The target was an agglutinin C-terminal domain-containing protein from unclassified Opitutaceae.

Target sequence: MITAQQLHDQTRAVFPNAQVSVLDASYDPVPLDGTGQFFGELEDMLNKVCGDAWKDYYDCDNFALAAVFLGAWKHYRARLLNLGSGQGCPIGILCYRTDPANPATGHAVNVVYTDRGLFVFEPQRREFFSLSQAQKDSAWLVYYT

Starting binder sequence: MSEEEREEELEELKKELTEAKREFLEPLIEFLENNDEDFEDDPEGLEAFIEVIKAFMKVMKIRMRIVLVSN

Structure prediction before any mutation:
């Protein structure tokens, strides 16, 4: 379990210029025990929900928001059905510049707080990737539900 | 933007948020009452789930804009 304040502070340590919004009081870090279950299930749902037609009609923010919903869905469903803990799922949207010197290069992807740290996930490609320090510094919003 | 213009934009966004939340909650409740977690051989269930996701995205876009306008 991690508190909203801890999630906020650890996220700002990586993205020091971003506004960081944290809606829940506490979160369960995503376990990365080598099974890959969380991201495997997320990728499967993204493939079902966000097909090739989405690439033709939808922007990066739509993909990132869909991934937020799909990643957190089990936590929300369990709460609504009284089947699990009240802890949030720490998948969020991250808005940054692919070219830090060019404000027209805004792009939206996901961050996930795991027991091995923050991971950045490109939902359009279903891929993890690394940001340069300049790209991290260009981030203006991180939003966790 | 002037303080008056910002306050007007925030008030409009809050009104939009209230309506978007209602438009999300209604399909979400219907989805939960009529569907399980298995979408195999259930294209109507998958379509309902996608509509819930679209409604969620609308809510979140308004929330994100409120955060940015507030600062």
């Amino acid at each position: 379990m991690i508190t909203a304040q801890q999630l906020h502070d650890q996220t700002r340590a990586v993205f020091p210029n971003a506004q960081v919004s944290v809606l829940d009081a506490s979160y369960d870090p995503v376990p990365l025990d080598g099974t890959g279950q969380f991201f495997g299930e997320l990728e499967d749902m993204l493939n079902k929900v966000c097909g090739d037609a989405w690439k033709d009609y939808y922007d990066c923010d739509n993909f990132a928001l869909a991934a937020v919903f799909l990643g957190a869905w089990k936590h929300y469903r369990a709460r609504l059905l009284n089947l699990g803990s009240g802890q949030g799922c720490p998948i969020g949207i991250l808005c940054y510049r692919t070219d830090p010197a060019n404000p027209a290069t805004g792009h939206a992807v996901n961050v996930v707080y795991t027991d091995r740290g923050l991971f950045v996930f490109e939902p359009q490609r279903r891929e993890f990737f690394s940001l340069s320090q300049a790209q991290k510094d260009s981030a203006w919003l991180v939003y966790y539900t | 933007m002037s303080e008056e213009e910002r306050e007007e934009e925030l008030e409009e966004l809050k009104k939009e948020l209230t309506e978007a939340k209602r438009e999300f909650l209604e399909p979400l409740i219907e989805f939960l009452e009529n569907n399980d977690e298995d979408f195999e051989d259930d294209p109507e269930g998958l379509e309902a789930f996608i509509e819930v996701i679209k409604a969620f995205m609308k809510v979140m876009k308004i929330r994100m804009r409120i955060v940015l306008v507030s600062n």

All structures and effects on binding described here were computed predictions, and none was measured.

## Variant 1: positions 52 and 56

What V52→A + F56→Y did to predicted binding was weaken it greatly. In the parent (the best design so far), both residues lay against target F69, and F56 also met target V68. The variant had no reliable placement, perhaps because trimming one side chain and adding a hydroxyl to the other disturbed this nonpolar patch.

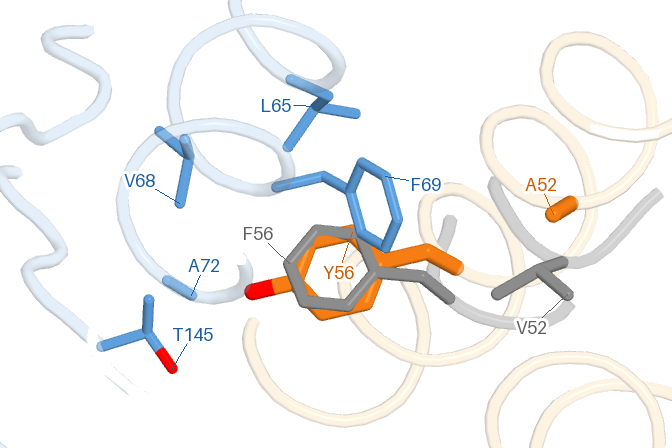
V52→A + F56→Y near target V68 and F69, with old side chains gray, new ones orange and target residues blue. Here and below, any dashes link polar atoms that lie close in one sampled model; the text follows the consensus of the predictions, so the two can differ.

## Variant 2: positions 49 and 68

The F49→I + L68→V variant showed sharply reduced binding in the model. Binder F49 had nestled among target M45, F69, L70 and W73, whereas L68 only grazed the target. Losing the ring was the likelier reason that no dependable complex emerged.

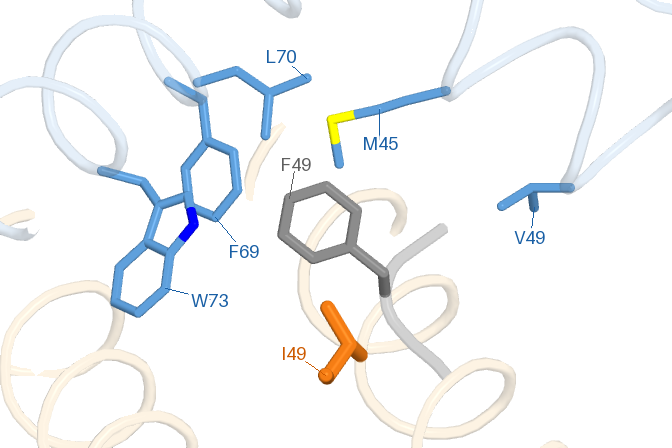
F49→I beside target M45, F69, L70 and W73.

## Variant 3: positions 39 and 53

Following F39→L + I53→L, the modelled complex was far less stable. Binder L39 merely brushed target M45, on which the phenylalanine had rested. Binder L53 kept target A66 and F69 but exchanged V49 and L70 for Y58. Despite some new contacts elsewhere, the salt bridge from binder E37 to target R77 disappeared, as did the contact of binder M57 with target W54. Side-chain shape apparently mattered as well as hydrophobicity.

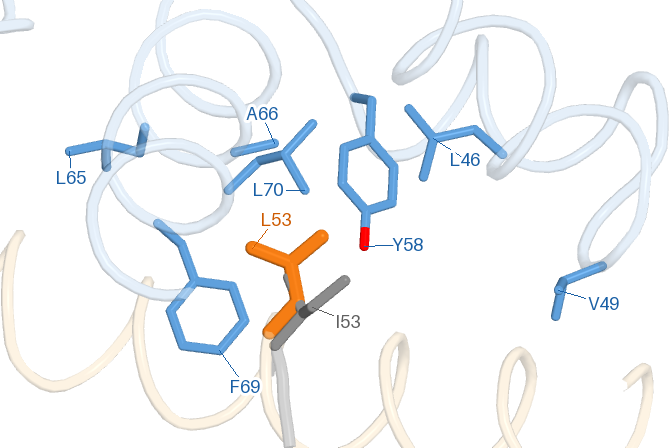
I53→L among target V49, Y58, A66, F69 and L70.

## Variant 4: positions 49 and 57

For the F49→Y + M57→L variant, the expected strength of binding shrank drastically. Binder M57 had reached target W54, N62 and L65. Either its branched replacement or a hydroxyl in the nonpolar site around binder position 49 could explain why the variant found no convincing position.

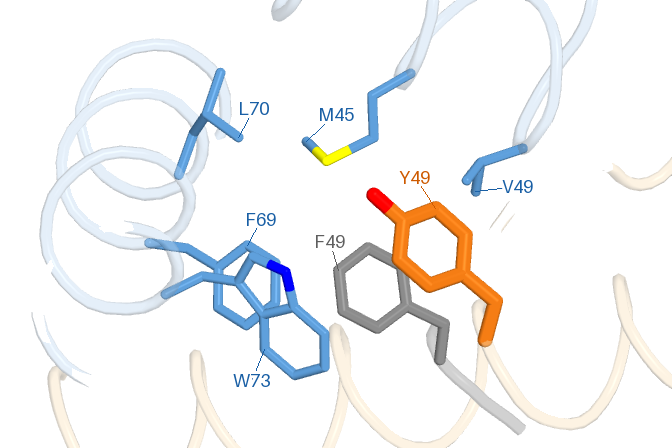
F49→Y beside target M45, F69, L70 and W73.

## Variant 5: positions 49 and 68

What F49→L + L68→Y did to computed binding was weaken it severely, leaving the arrangement uncertain. Leucine was hydrophobic but lacked a flat face to offer target F69 and W73. Added bulk at binder position 68, near target Q19 and W140, may also have interfered.

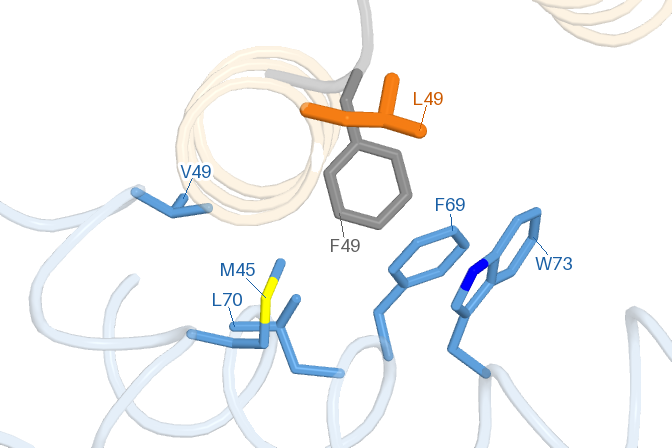
F49→L, overlaid on the parent's pose, near target M45, F69, L70 and W73.

## Variant 6: positions 32 and 49

The L32→I + F49→Y variant showed much poorer predicted binding, with no trustworthy pose. Binder L32 and F49 had both leaned on target W73. Tyrosine had now fared badly with different partner mutations, suggesting that a ring alone was insufficient at position 49.

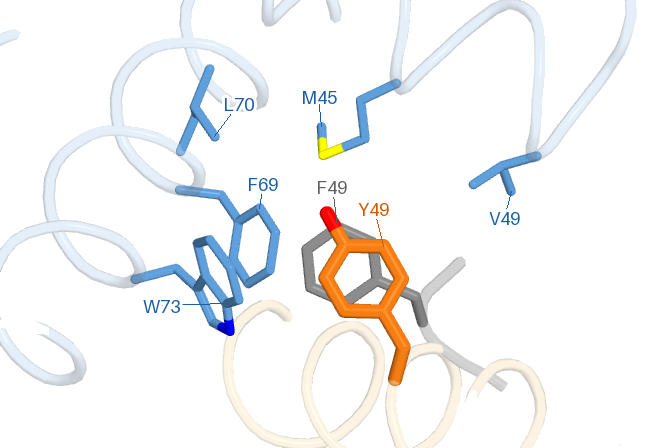
F49→Y next to target M45, F69, L70 and W73.

## Variant 7: positions 24 and 49

Following F24→W + F49→H, the complex was predicted to be much less stable, and its geometry was unresolved. Both phenylalanines had touched target F69. Tryptophan may have crowded that surface, while histidine offered a smaller, more polar ring to hydrophobic surroundings.

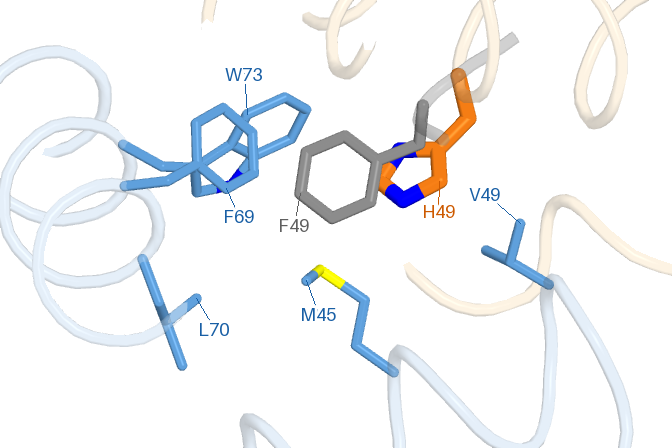
F49→H among target M45, F69, L70 and W73.

## Variant 8: positions 28 and 50

For the L28→I + I50→T variant, the modelled strength of binding fell steeply, and no clear pose remained. Binder L28 had contacted target W73, and binder I50 target V49. Threonine plausibly covered that valine poorly, and isoleucine's earlier branch may have altered the fit against the tryptophan.

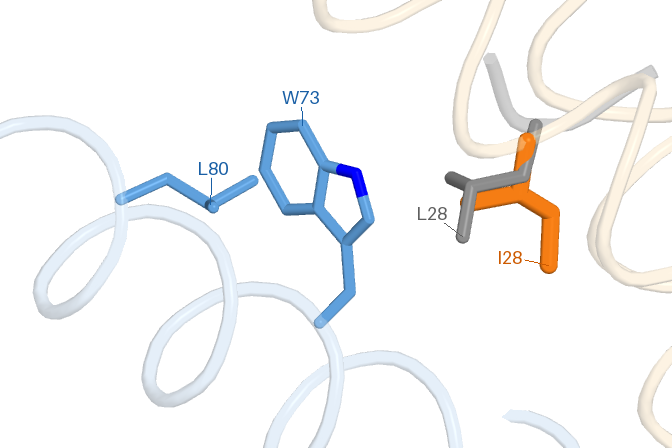
L28→I near target W73 and L80.

## Variant 9: positions 49 and 57

What F49→I + M57→L did to expected binding was weaken it markedly. The mutations reshaped the side chains facing target F69 and L65, respectively, and the binder could not be placed reliably. Each had appeared in an earlier poor variant, but neither alone, so their shares remained unknown.

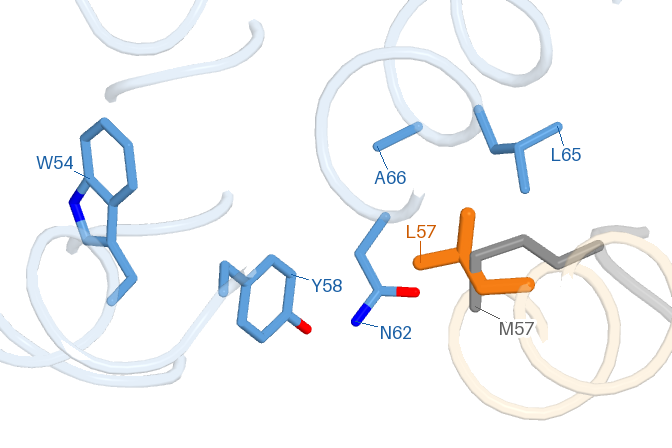
M57→L beside target W54, N62 and L65.

## Variant 10: positions 49 and 63

The F49→E + R63→F variant showed greatly reduced computed binding and no credible complex. Burying a carboxylate among target M45, F69 and L70 would probably have been costly. Binder R63 had also lain against target Y143, where phenylalanine could not reproduce arginine's charge or reach.

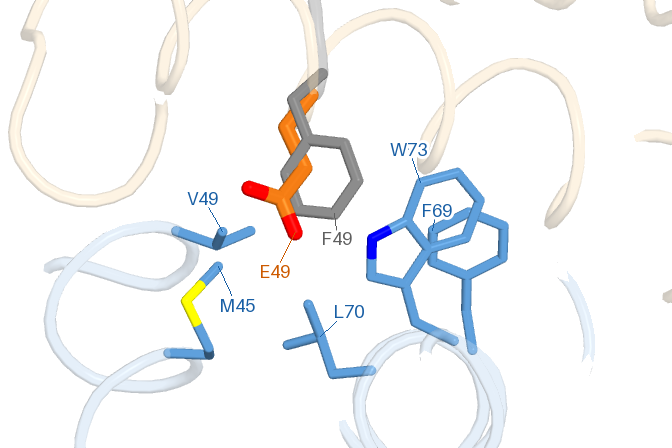
F49→E, superimposed on the parent's pose, near target M45, F69, L70 and W73.

## Variant 11: positions 56 and 57

Following F56→Q + M57→A, the predicted complex was far less stable and poorly defined. These neighbours had covered target V68 and F69 on one side and W54, N62 and L65 on the other. A polar amide and a methyl group presumably left too little nonpolar surface.

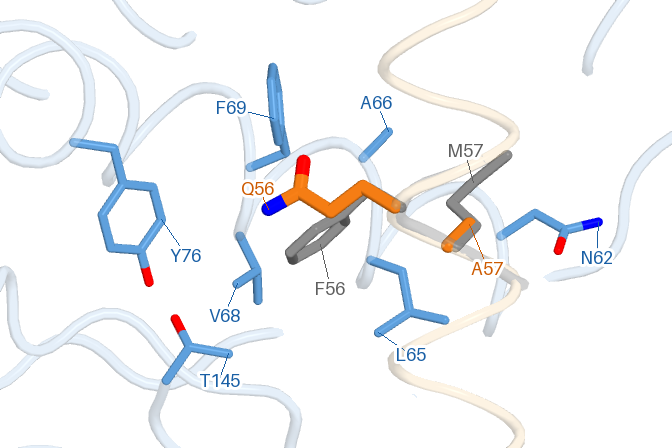
F56→Q + M57→A, laid onto the parent's pose, near target N62, L65, V68 and F69.

## Variant 12: positions 14 and 58

For the K14→R + K58→V variant, the strength of binding shrank sharply in the prediction, which gave no settled pose. Neither binder lysine had touched the target consistently, so contacts did not explain the result. Valine's lower helix propensity was one possible cause.

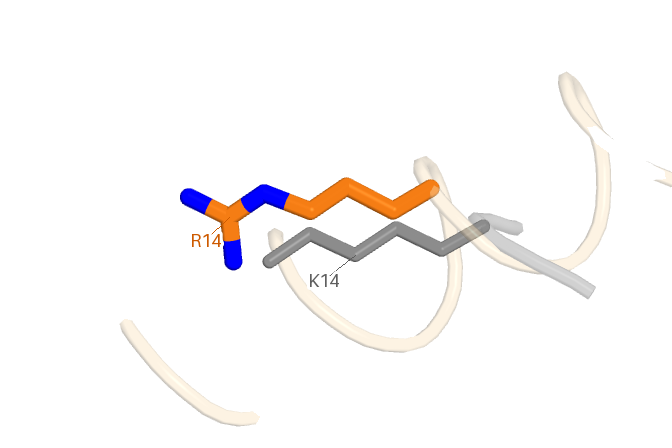
K14→R, with no target residue near enough to draw.

## Variant 13: positions 32 and 39

What L32→M + F39→L did to modelled binding was weaken it greatly, again leaving placement uncertain. Binder L32 had rested on target W73, and F39 on target M45. Leucine at position 39 had also featured in variant 3, hinting that this loop benefited from the larger ring.

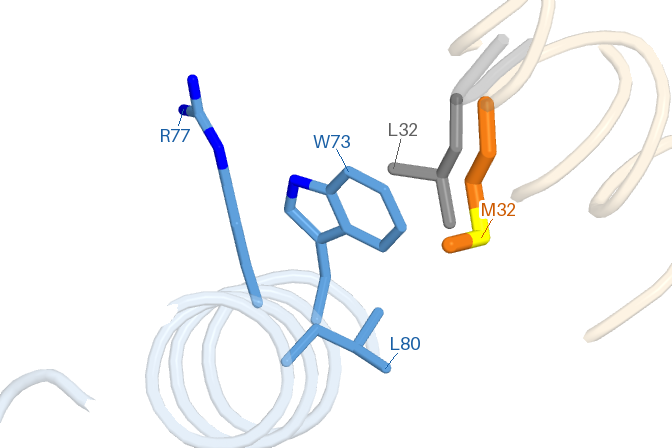
L32→M near target W73, R77 and L80.

## Variant 14: positions 18 and 27

The T18→R + P27→T variant showed improved predicted binding and became the parent. Neither position made lasting target contact, before or after. Elsewhere, binder F39 replaced L32 against target W73, binder L46 reached target K48, and binder I50 reached target W54. Removing a proline from the first helix may have let the binder settle differently, though the mutations were not separated.

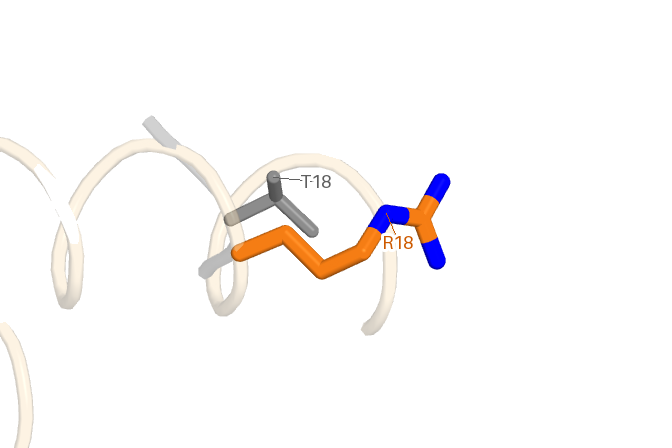
T18→R, with no target residue close enough to show.

## Variant 15: positions 57 and 64

Following M57→L + M64→S, the computed complex was much less stable than the new parent's, with no reliable pose. Binder M57 had met target W54, Y57, N62 and L65, while M64 had covered target I93, L141 and Y143. Small, polar serine probably left that strand surface uncovered, so leucine's own effect remained unclear.

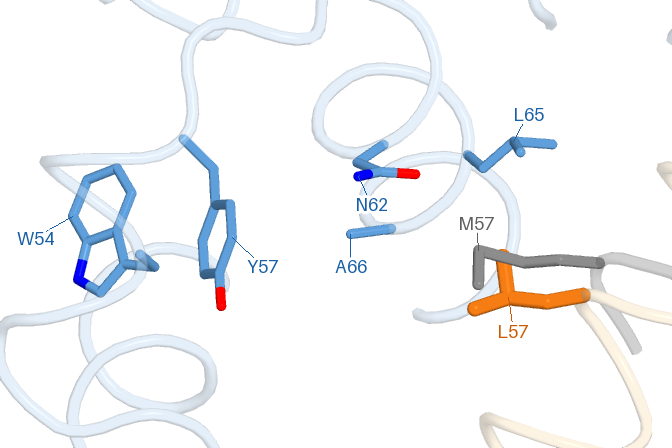
M57→L among target W54, Y57, N62 and L65.

## Variant 16: positions 46 and 56

For the L46→V + F56→K variant, the predicted strength of binding shrank. The shorter binder V46 only skimmed target K48. Binder K56 kept target F69 and reached Y76 but gave up V68, which binder M60 picked up. Contacts with target W73, T145 and Y143 were lost at binder positions 39, 60 and 67, respectively. Lysine's aliphatic stem seemed only a partial substitute for the ring.

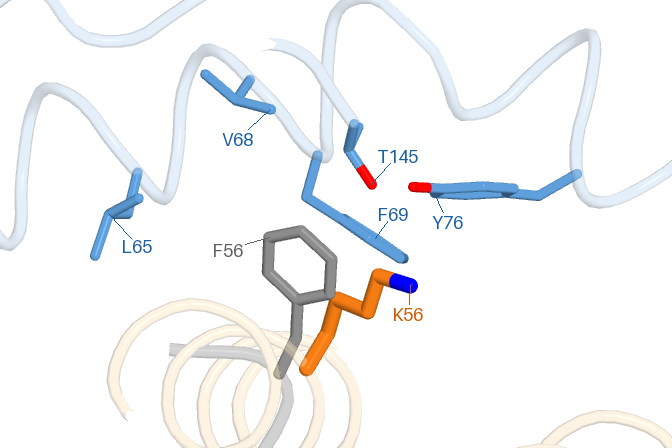
F56→K near target V68, F69 and Y76.

## Variant 17: positions 24 and 57

What F24→Y + M57→I did to predicted binding was strengthen it, and both mutations were kept. Binder Y24 still lay on target F69, and I57 retained target W54, Y57, N62 and L65. Binder K61 gained a salt bridge to target D61. Isoleucine's compact branching may have suited this site better than leucine's, but neither its contribution nor tyrosine's was isolated.

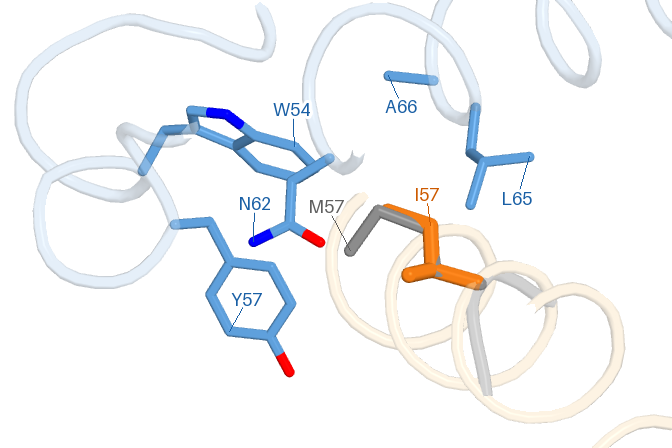
M57→I among target W54, Y57, N62 and L65.

## The resulting design

The best design carried T18→R + F24→Y + P27→T + M57→I. It was predicted to bind far better than the starting binder, with a confidently modelled interface.

Final binder sequence: MSEEEREEELEELKKELREAKREYLETLIEFLENNDEDFEDDPEGLEAFIEVIKAFIKVMKIRMRIVLVSN

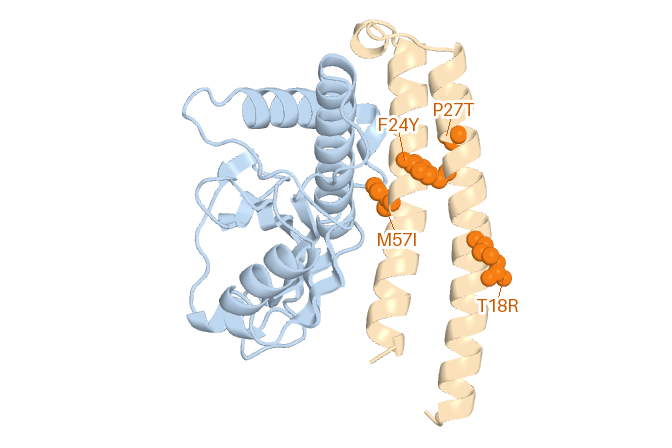
The whole final complex, with the target pale blue, the binder pale orange and the mutated side chains as orange spheres.

The predictions favored a hydrophobic face on the binder's second helix. Binder F49, V52, I53 and F56 surrounded target F69, supported by Y24, while F31 and F49 met target W73. Binder I50 and I57 lay against target W54, and M60, R63, M64 and V67 covered the patch formed by target L65, I93, L141 and Y143. Polar partners completed the interface: binder E40 paired with target K48 and R77, binder K61 with target D61 and N62, and binder N71 with target Q19.

With the caveat that mutations always came in pairs, the predictions favored phenylalanine at binder positions 39, 49 and 56, isoleucine at 50, 53 and 57, a long nonpolar side chain at 64, and a first helix without proline at 27. They argued against shrinking the central side chains or making them polar, and against treating leucine and isoleucine as interchangeable.